Nanobody variants against a Burkholderiaceae DUF4258 protein

The target was a DUF4258 domain-containing protein from Burkholderiaceae, possibly one domain of it.

Target sequence: MTTNRDWEALIHKIAQGGGRVEFTDHAWKQMDARDISSSMAMDTLRNGRIIRPPQVNDATGETKCRMEHYCAGEEVRVVVAVTGTGANTAVVITAFTTSE

Starting nanobody (VHH), numbered sequentially along the chain: EVQLVESGGGLVQAGGSLGLSCSASGLTSSIILMGWYRQAPGKQREFVARIFSDGDTKYADTVKGRFTISRDNAKNTVYLQMNSLKPEDTAVYYCSSGDRWGDRYWGQGTLVTVSS

Predicted complex (target, then binder):
């Protein structure tokens, strides 16, 4: 059974050099609109935690994980997709903050 | 080594037009976004225009309707057509890009001077 800590460890490994992190057009647009740098997103993937259960899509094999990290006075959240527990690529879907 | 090279800067009278271009070389991955920033003396660098690989564009409010960004994906080149220029458009204009791996690149800048 794959736990939140298992998904978290996979994403940490990918982001820390064990794989590749890809940014889509949509991710770039979302980060641009919210003044979130790719450096902040990478820091969140390298050091963040998964608090909410990942969303597994059995039809596509995609699992969406929300990584959360406190960075520079804001809680940065990055939604990233991986294809199974053996993935070596993580695709950034979006990023946002909750500062107000 | 990725290099962005701007060209087209110069001196132009207020109300005139100028076209900038920026070519990327040394790429090892797909460029997702390309854009222009500017910095006037004594001011912070500010966003001007941005274009994504799918053609979507974004403009700073101060240039909307006067500036047009475009790109040639085959040449990895971005263009900025600047019309109805004002003295406050005087700045060093910097080309920027972002790739699929989240890396950002910057050019050396090209000076645009708008005289009244």
């Amino acid at each position: 059974m794959t736990t939140n800590r298992d998904w978290e460890a996979l994403i940490h490994k990918i982001a820390q050099g064990g794989g590749r992190v890809e940014f889509t057009d949509h991710a770039w647009k979302q980060m641009d609109a919210r003044d979130i740098s790719s450096s902040m997103a990478m820091d969140t993937l390298r050091n963040g935690r998964i608090i909410r259960p990942p969303q597994v899509n059995d039809a596509t094999g995609e699992t969406k994980c929300r990584m959360e990290h406190y960075c520079a006075g804001e809680e940065v959240r990055v939604v990233v997709a991986v294809t199974g527990t053996g993935a070596n690529t993580a695709v950034v879907i979006t990023a946002f903050t909750t500062s107000e | 080594e990725v290099q962005l090279v701007e060209s087209g800067g110069g001196l132009v009278q207020a109300g005139g037009s100028l076209g900038l271009s920026c070519s990327a070389s040394g790429l090892t991955s797909s460029i997702i976004l390309m854009g222009w920033y500017r910095q006037a003396p004594g001011k912070q660098r500010e966003f001007v225009a941005r274009i994504f690989s799918d053609g979507d564009t974004k403009y700073a409010d101060t240039v909307k309707g006067r500036f047009t960004i475009s790109r040639d994906n085959a040449k990895n080149t971005v263009y900025l057509q600047m019309n109805s220029l004002k003295p406050e458009d005087t700045a060093v204009y910097y080309c920027s890009s972002g790739d699929r791996w989240g890396d950002r690149y910057w050019g050396q800048g090209t000076l645009v001077t708008v005289s009244s």

All structures and effects on binding here are computational predictions, and none was measured.

1. With the binder edits I32K, G98W and G102F, binding to the target was likely to be much poorer. In the starting design, I32 in CDR1 lay against target D25 and W28. In CDR3, G98 just grazed that tryptophan, and the backbone of G102 hydrogen-bonded to target S38. The variant could not be placed reliably on the target, so there were no new contacts to read. Large rings in place of glycines may have crowded the interface, but the effects of the individual edits could not be separated. The starting design remained the running best.

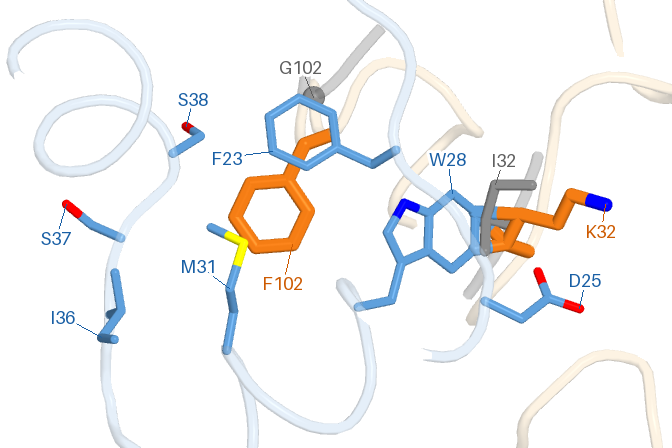
Binder edits G102F and I32K near target F23, D25, W28 and S38, with old side chains in gray, new ones in orange and target residues in blue. Here and below, any dashes link polar atoms that lie close in one sampled model; the text follows the consensus of the predictions, so the two can differ.

2. Under G102E, predicted binding was far worse than for the running best. This edit alone left no credible pose in place of the one in which the glycine's backbone bonded to target S38. Glycine lets a main chain approach a surface closely and adopt angles that other residues resist. Glutamate probably interfered with one or both, and it also brought a charge that needed solvating.

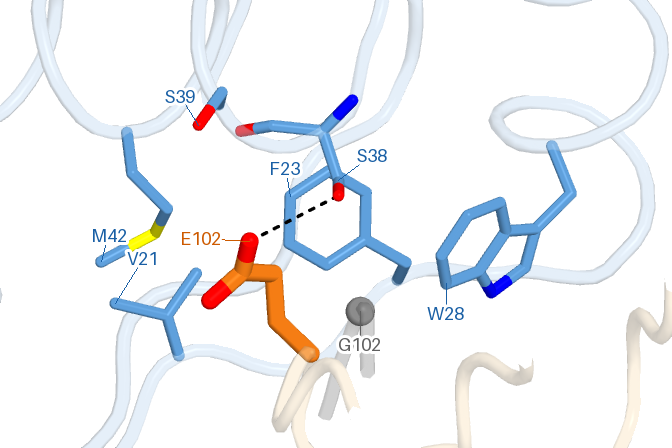
Binder edit G102E with target V21, F23, W28, S38, S39 and M42.

3. In the D99E, G102D variant, the binder's modelled hold on the target was much weaker, and no dependable complex emerged. The original CDR3 residues both made backbone hydrogen bonds, D99 to target W28 and G102 to target S38. D99E kept the charge and added only a methylene, so after variant 2 the lost glycine was the likelier culprit, although a cost from D99E could not be excluded.

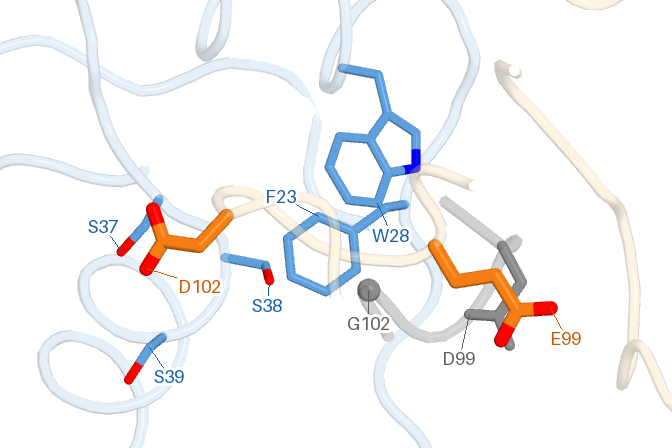
Binder edits G102D and D99E, laid onto the earlier design's pose, near target F23, W28 and S38.

4. As for I32V, D54Y and K58P, predicted binding suffered badly, and the pose became uncertain. Binder I32 had packed against target D25 and W28. In CDR2, D54 had formed a salt bridge with target K29, despite lying near the like charge of target D25, and K58 had formed one with target D32. Tyrosine and proline could supply neither charge, and proline may also have distorted the binder's strand. Together these plausibly outweighed any relief of repulsion at target D25.

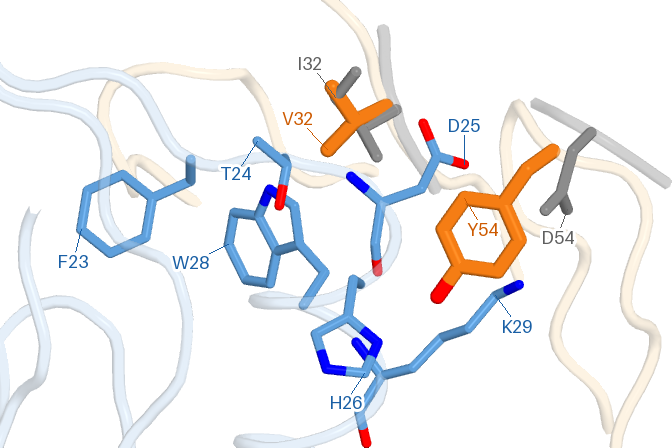
Binder edits D54Y and I32V, laid onto the earlier design's pose, near target D25, W28 and K29.

5. L33S, R50Y and R100W together were a large loss for predicted binding. Binder L33 in CDR1 had rested on target W28, and R50 in CDR2 had packed and paired with target D32. R100 in CDR3 had done the same with target E22, while its main chain hydrogen-bonded to that of target F23. No trustworthy pose was found for the variant. Shrinking a hydrophobic contact while removing the positive partners of target acids could explain this, without pointing to any one edit.

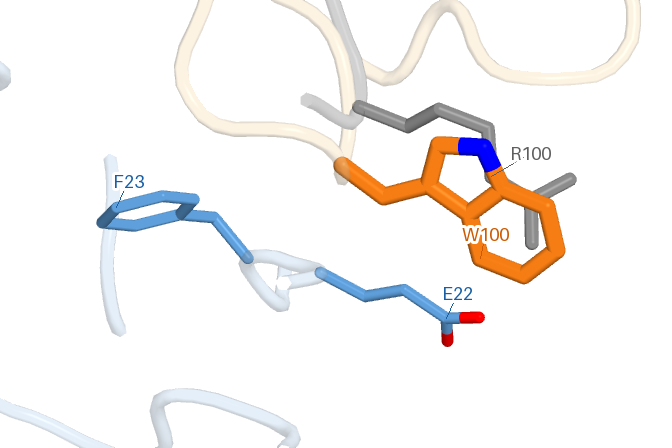
Binder edit R100W beside target E22 and F23.

6. When F52L and R100K were introduced, the computed verdict for binding was impairment. Binder F52 in CDR2 had covered target W28 and K29, whereas leucine reached only K29. K100 kept the packing on target E22 and the main-chain bond to F23, but lost the salt bridge. Nearby, binder R50 stopped packing on target D32, and binder D54 exchanged its salt bridge with K29 for packing and a backbone hydrogen bond at target D25. The smaller leucine may have let CDR2 settle differently, though either edit could have contributed. Neither was kept.

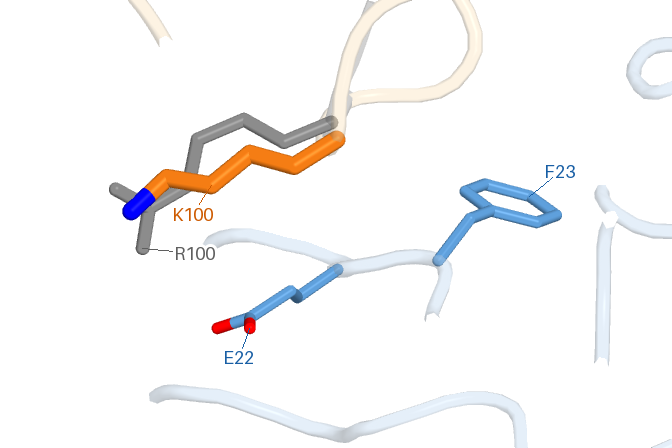
Binder edit R100K next to target E22 and F23.

7. With D99L and G102M, binding was expected to be far poorer. The backbone hydrogen bonds that these binder positions had made to target W28 and S38 could not be followed, because the variant had no convincing placement. Methionine is neutral and flexible, yet this variant fared as badly as those with acids at 102. That suggested a problem of space or backbone shape more than of charge, with the caveat that D99 changed too.

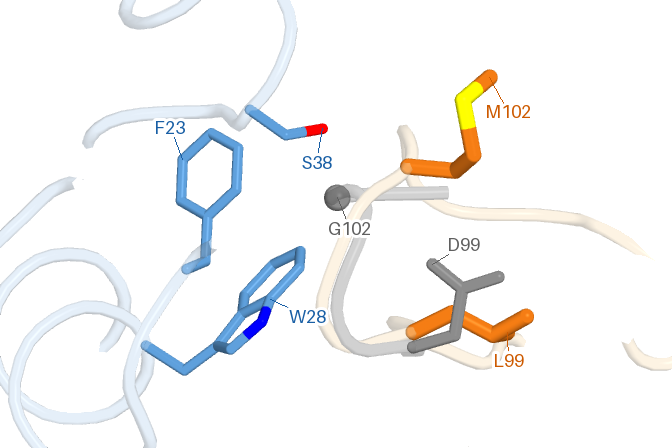
Binder edits G102M and D99L near target F23, W28 and S38.

8. Under L33R, modelled binding was worse. Arginine still packed on target W28, as leucine had, but binder R104 in CDR3 lost its own contact with that ring. Arginine can stack favorably on tryptophan, but here the added charge may have displaced R104 or been costly to bury. The starting design was still the running best.

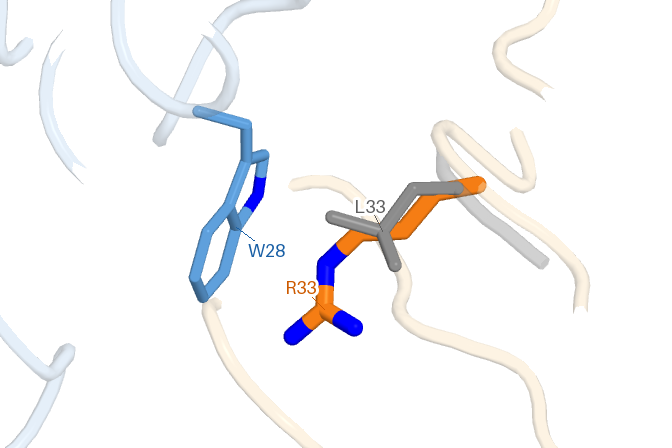
Binder edit L33R against target W28.

9. In the L33W, W101Y, R104V variant, the binder's predicted hold on the target was stronger. W33 took over the leucine's contact with target W28, offering a broader nonpolar face. In CDR3, Y101 kept the packing on target R20 and E22 but gave up V21, and V104 only brushed target W28 and S38, where arginine had packed on W28. Binder R50 also lost its packing on target D32. The contacts thus thinned and did not explain the gain. Closer aromatic packing at 33 was a reasonable guess, but no edit was isolated. All three were carried into the new running best.

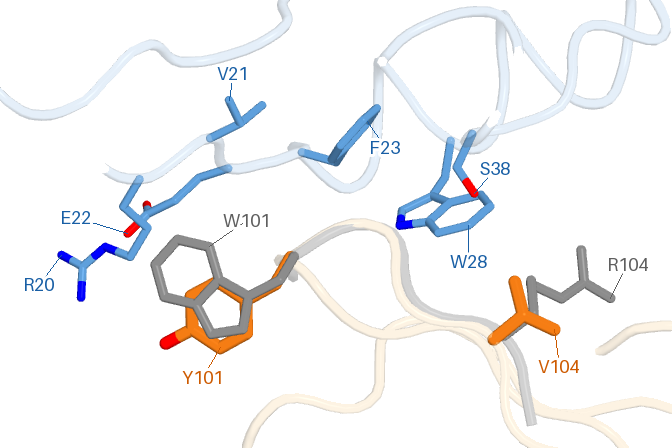
Binder edits W101Y and R104V with target R20, V21, E22, F23, W28 and S38.

10. As for F52Y, predicted binding improved. In the running best, binder F52 now packed only on target K29. Tyrosine lay against both W28 and K29 and added a hydrogen bond to target D32. Its chemistry seemed well matched to this helix, with a ring to cover the tryptophan and the aliphatic part of the lysine, and a hydroxyl to meet the aspartate one turn further on. As the only edit, it could take the credit, and the variant became the running best.

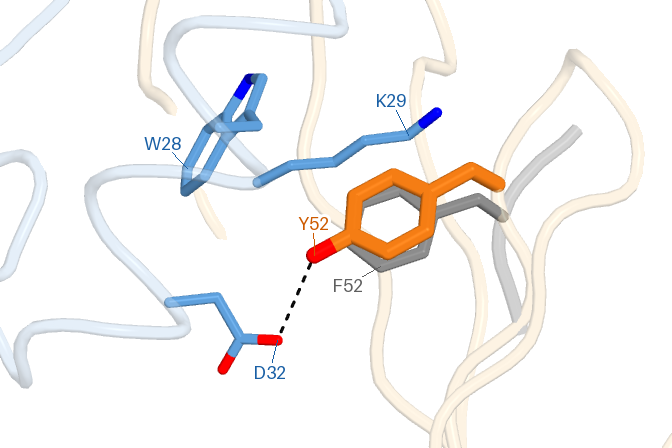
Binder edit F52Y among target W28, K29 and D32.

11. I32V, R100F and Y101F together were a loss for computed binding. Binder V32 still touched target D25 and W28, and F101 still lay on target R20 and E22. R100, which by now held only its main-chain bond to target F23, gave way to a phenylalanine that kept the bond and added packing on target E22, F23 and T24. The extra contact brought no net benefit, and the contacts did not reveal why. Losing a charge and a hydroxyl beside the polar target strand may have mattered, as may the smaller side chain at 32. The edits were dropped.

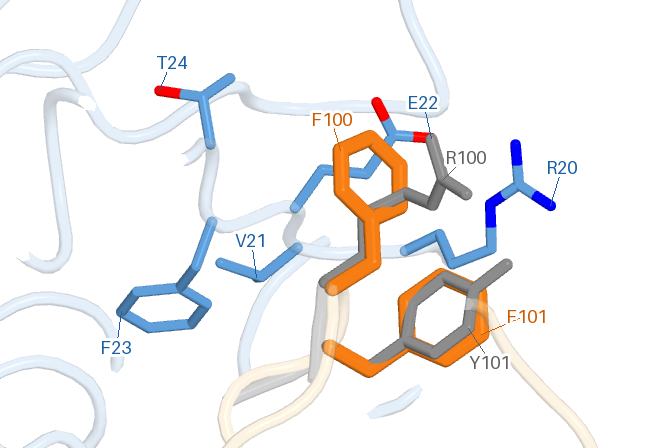
Binder edits R100F and Y101F along target R20, V21, E22, F23 and T24.

12. When R100K was introduced, the predicted verdict for binding was essentially no change. Lysine preserved the main-chain hydrogen bond to target F23, and elsewhere binder K58 gained a hydrogen bond to the backbone of target D32. With no salt bridge to target E22 left to lose, either basic side chain apparently served at 100. This cast some suspicion on F52L in variant 6, although arginine had still made its salt bridge in that background. The running best kept R100.

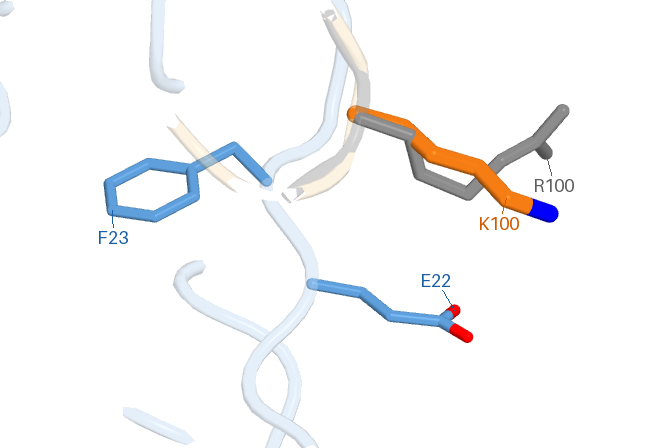
Binder edit R100K alongside target E22 and F23.

13. With S53V and V104E, binding was likely to be poorer. Binder S53 in CDR2 had hydrogen-bonded to target D25, while valine, with no donor in its side chain, made no lasting contact. E104 packed on target W28, which valine had only skimmed, but this set a carboxylate against an aromatic ring and next to binder D103. Either the lost bond or the added charge could have been responsible, and neither edit was retained.

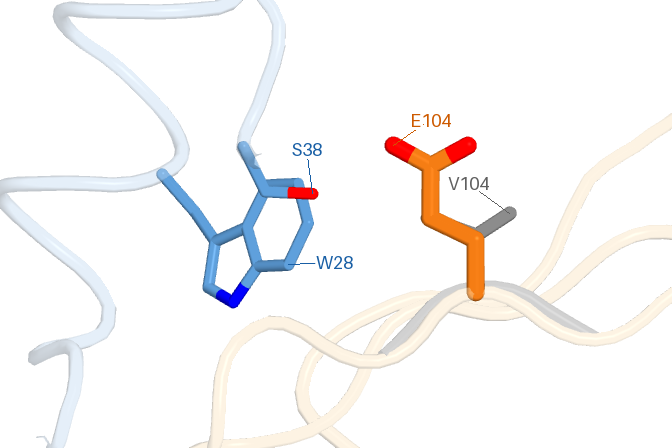
Binder edit V104E near target W28 and S38.

14. Under W33A, Y52K and R100F, predicted binding was far worse, with no reliable pose. Binder W33 and Y52 had both packed on target W28, and Y52 had also engaged target K29 and D32. R100 had supplied the main-chain bond to target F23. Since F100 had been compatible with a bound pose in variant 11, the removal of both rings from around W28 was the more likely cause. Lysine at 52 may also have been repelled by target K29.

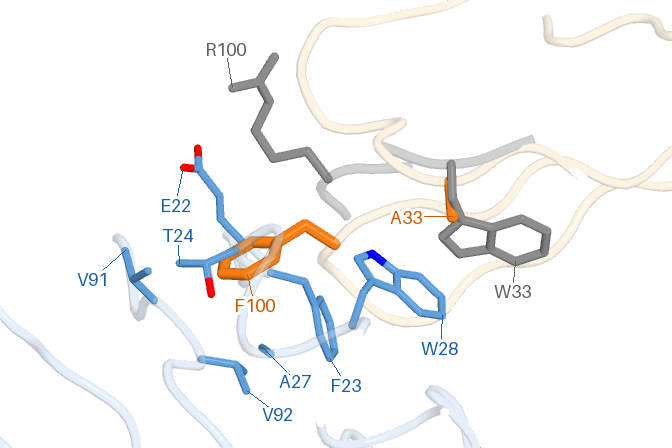
Binder edits R100F and W33A, laid onto the earlier design's pose, near target E22, F23, T24 and W28.

15. In the D56Y, G102W, D103V variant, the binder's modelled hold was much weaker, and its position on the target was unresolved. Binder D56 in CDR2 had packed on target K29 and formed a salt bridge with it. G102 had bonded to target S38, and D103 in CDR3 had lightly touched target W28. Tryptophan at 102 fitted the pattern of every earlier replacement of that glycine, though losing the charge opposite K29 may have added to the damage.

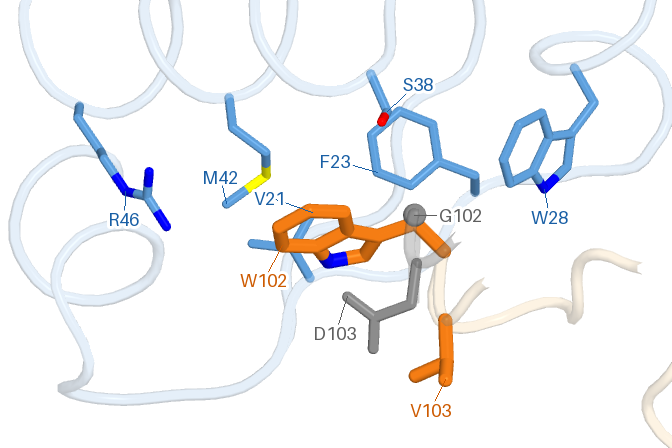
Binder edits G102W and D103V near target V21, F23, W28, S38 and M42.

16. As for S53R and D103N, predicted binding improved. Binder R53 replaced the serine's hydrogen bond to target D25 with a salt bridge, and binder D54 no longer sat close to that like charge. Binder R50 regained its packing on target D32, and K58 hydrogen-bonded to the backbone of the same residue. N103 remained marginal at target W28, as the aspartate had been. Better charge matching around D25 was the most natural explanation, but a contribution from D103N could not be ruled out. Both edits were kept.

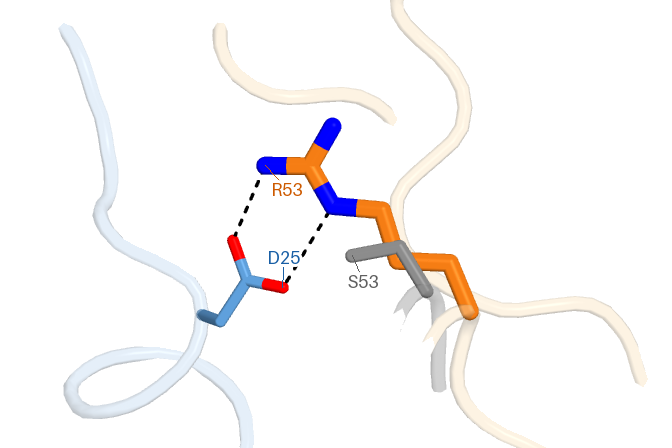
Binder edit S53R facing target D25.

Variant 16 was the best design overall, carrying L33W, F52Y, S53R, W101Y, D103N and R104V. Its interface was modelled with confidence, and it was predicted to bind far better than the starting nanobody.

Final sequence: EVQLVESGGGLVQAGGSLGLSCSASGLTSSIIWMGWYRQAPGKQREFVARIYRDGDTKYADTVKGRFTISRDNAKNTVYLQMNSLKPEDTAVYYCSSGDRYGNVYWGQGTLVTVSS

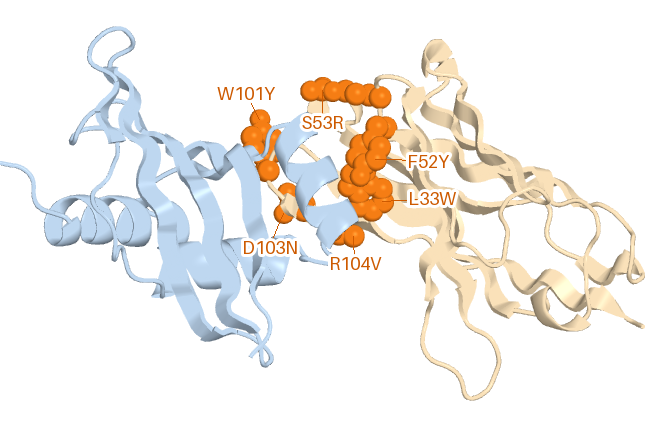
The whole final complex, with the target in pale blue, the binder in pale orange and side chains that differ from the start as orange spheres.

The predictions favored a binder that surrounded target W28 with nonpolar surface and matched the charges on the same helix. Binder I32, W33 and Y52 supplied that surface, with the best direct evidence for tyrosine at 52, which also hydrogen-bonded to target D32. CDR2 supplied the charges, with R53 opposite target D25, D54 and D56 opposite target K29, and R50 and K58 opposite target D32. Most of those pairings were probed only in combined edits, so their individual worth remained uncertain.

In CDR3, the favored designs relied on backbone hydrogen bonds from binder D99 to target W28, from R100 to target F23 and from G102 to target S38, while Y101 lay over target R20 and E22. Arginine and lysine served about equally at 100, and positions 103 and 104 needed little direct contact. The predictions argued most consistently against replacing G102, since every variant that did so lost a reliable pose. They also disfavored arginine at 33, and combinations that shrank the side chains around target W28 or stripped CDR2 of its polar partners for the helix.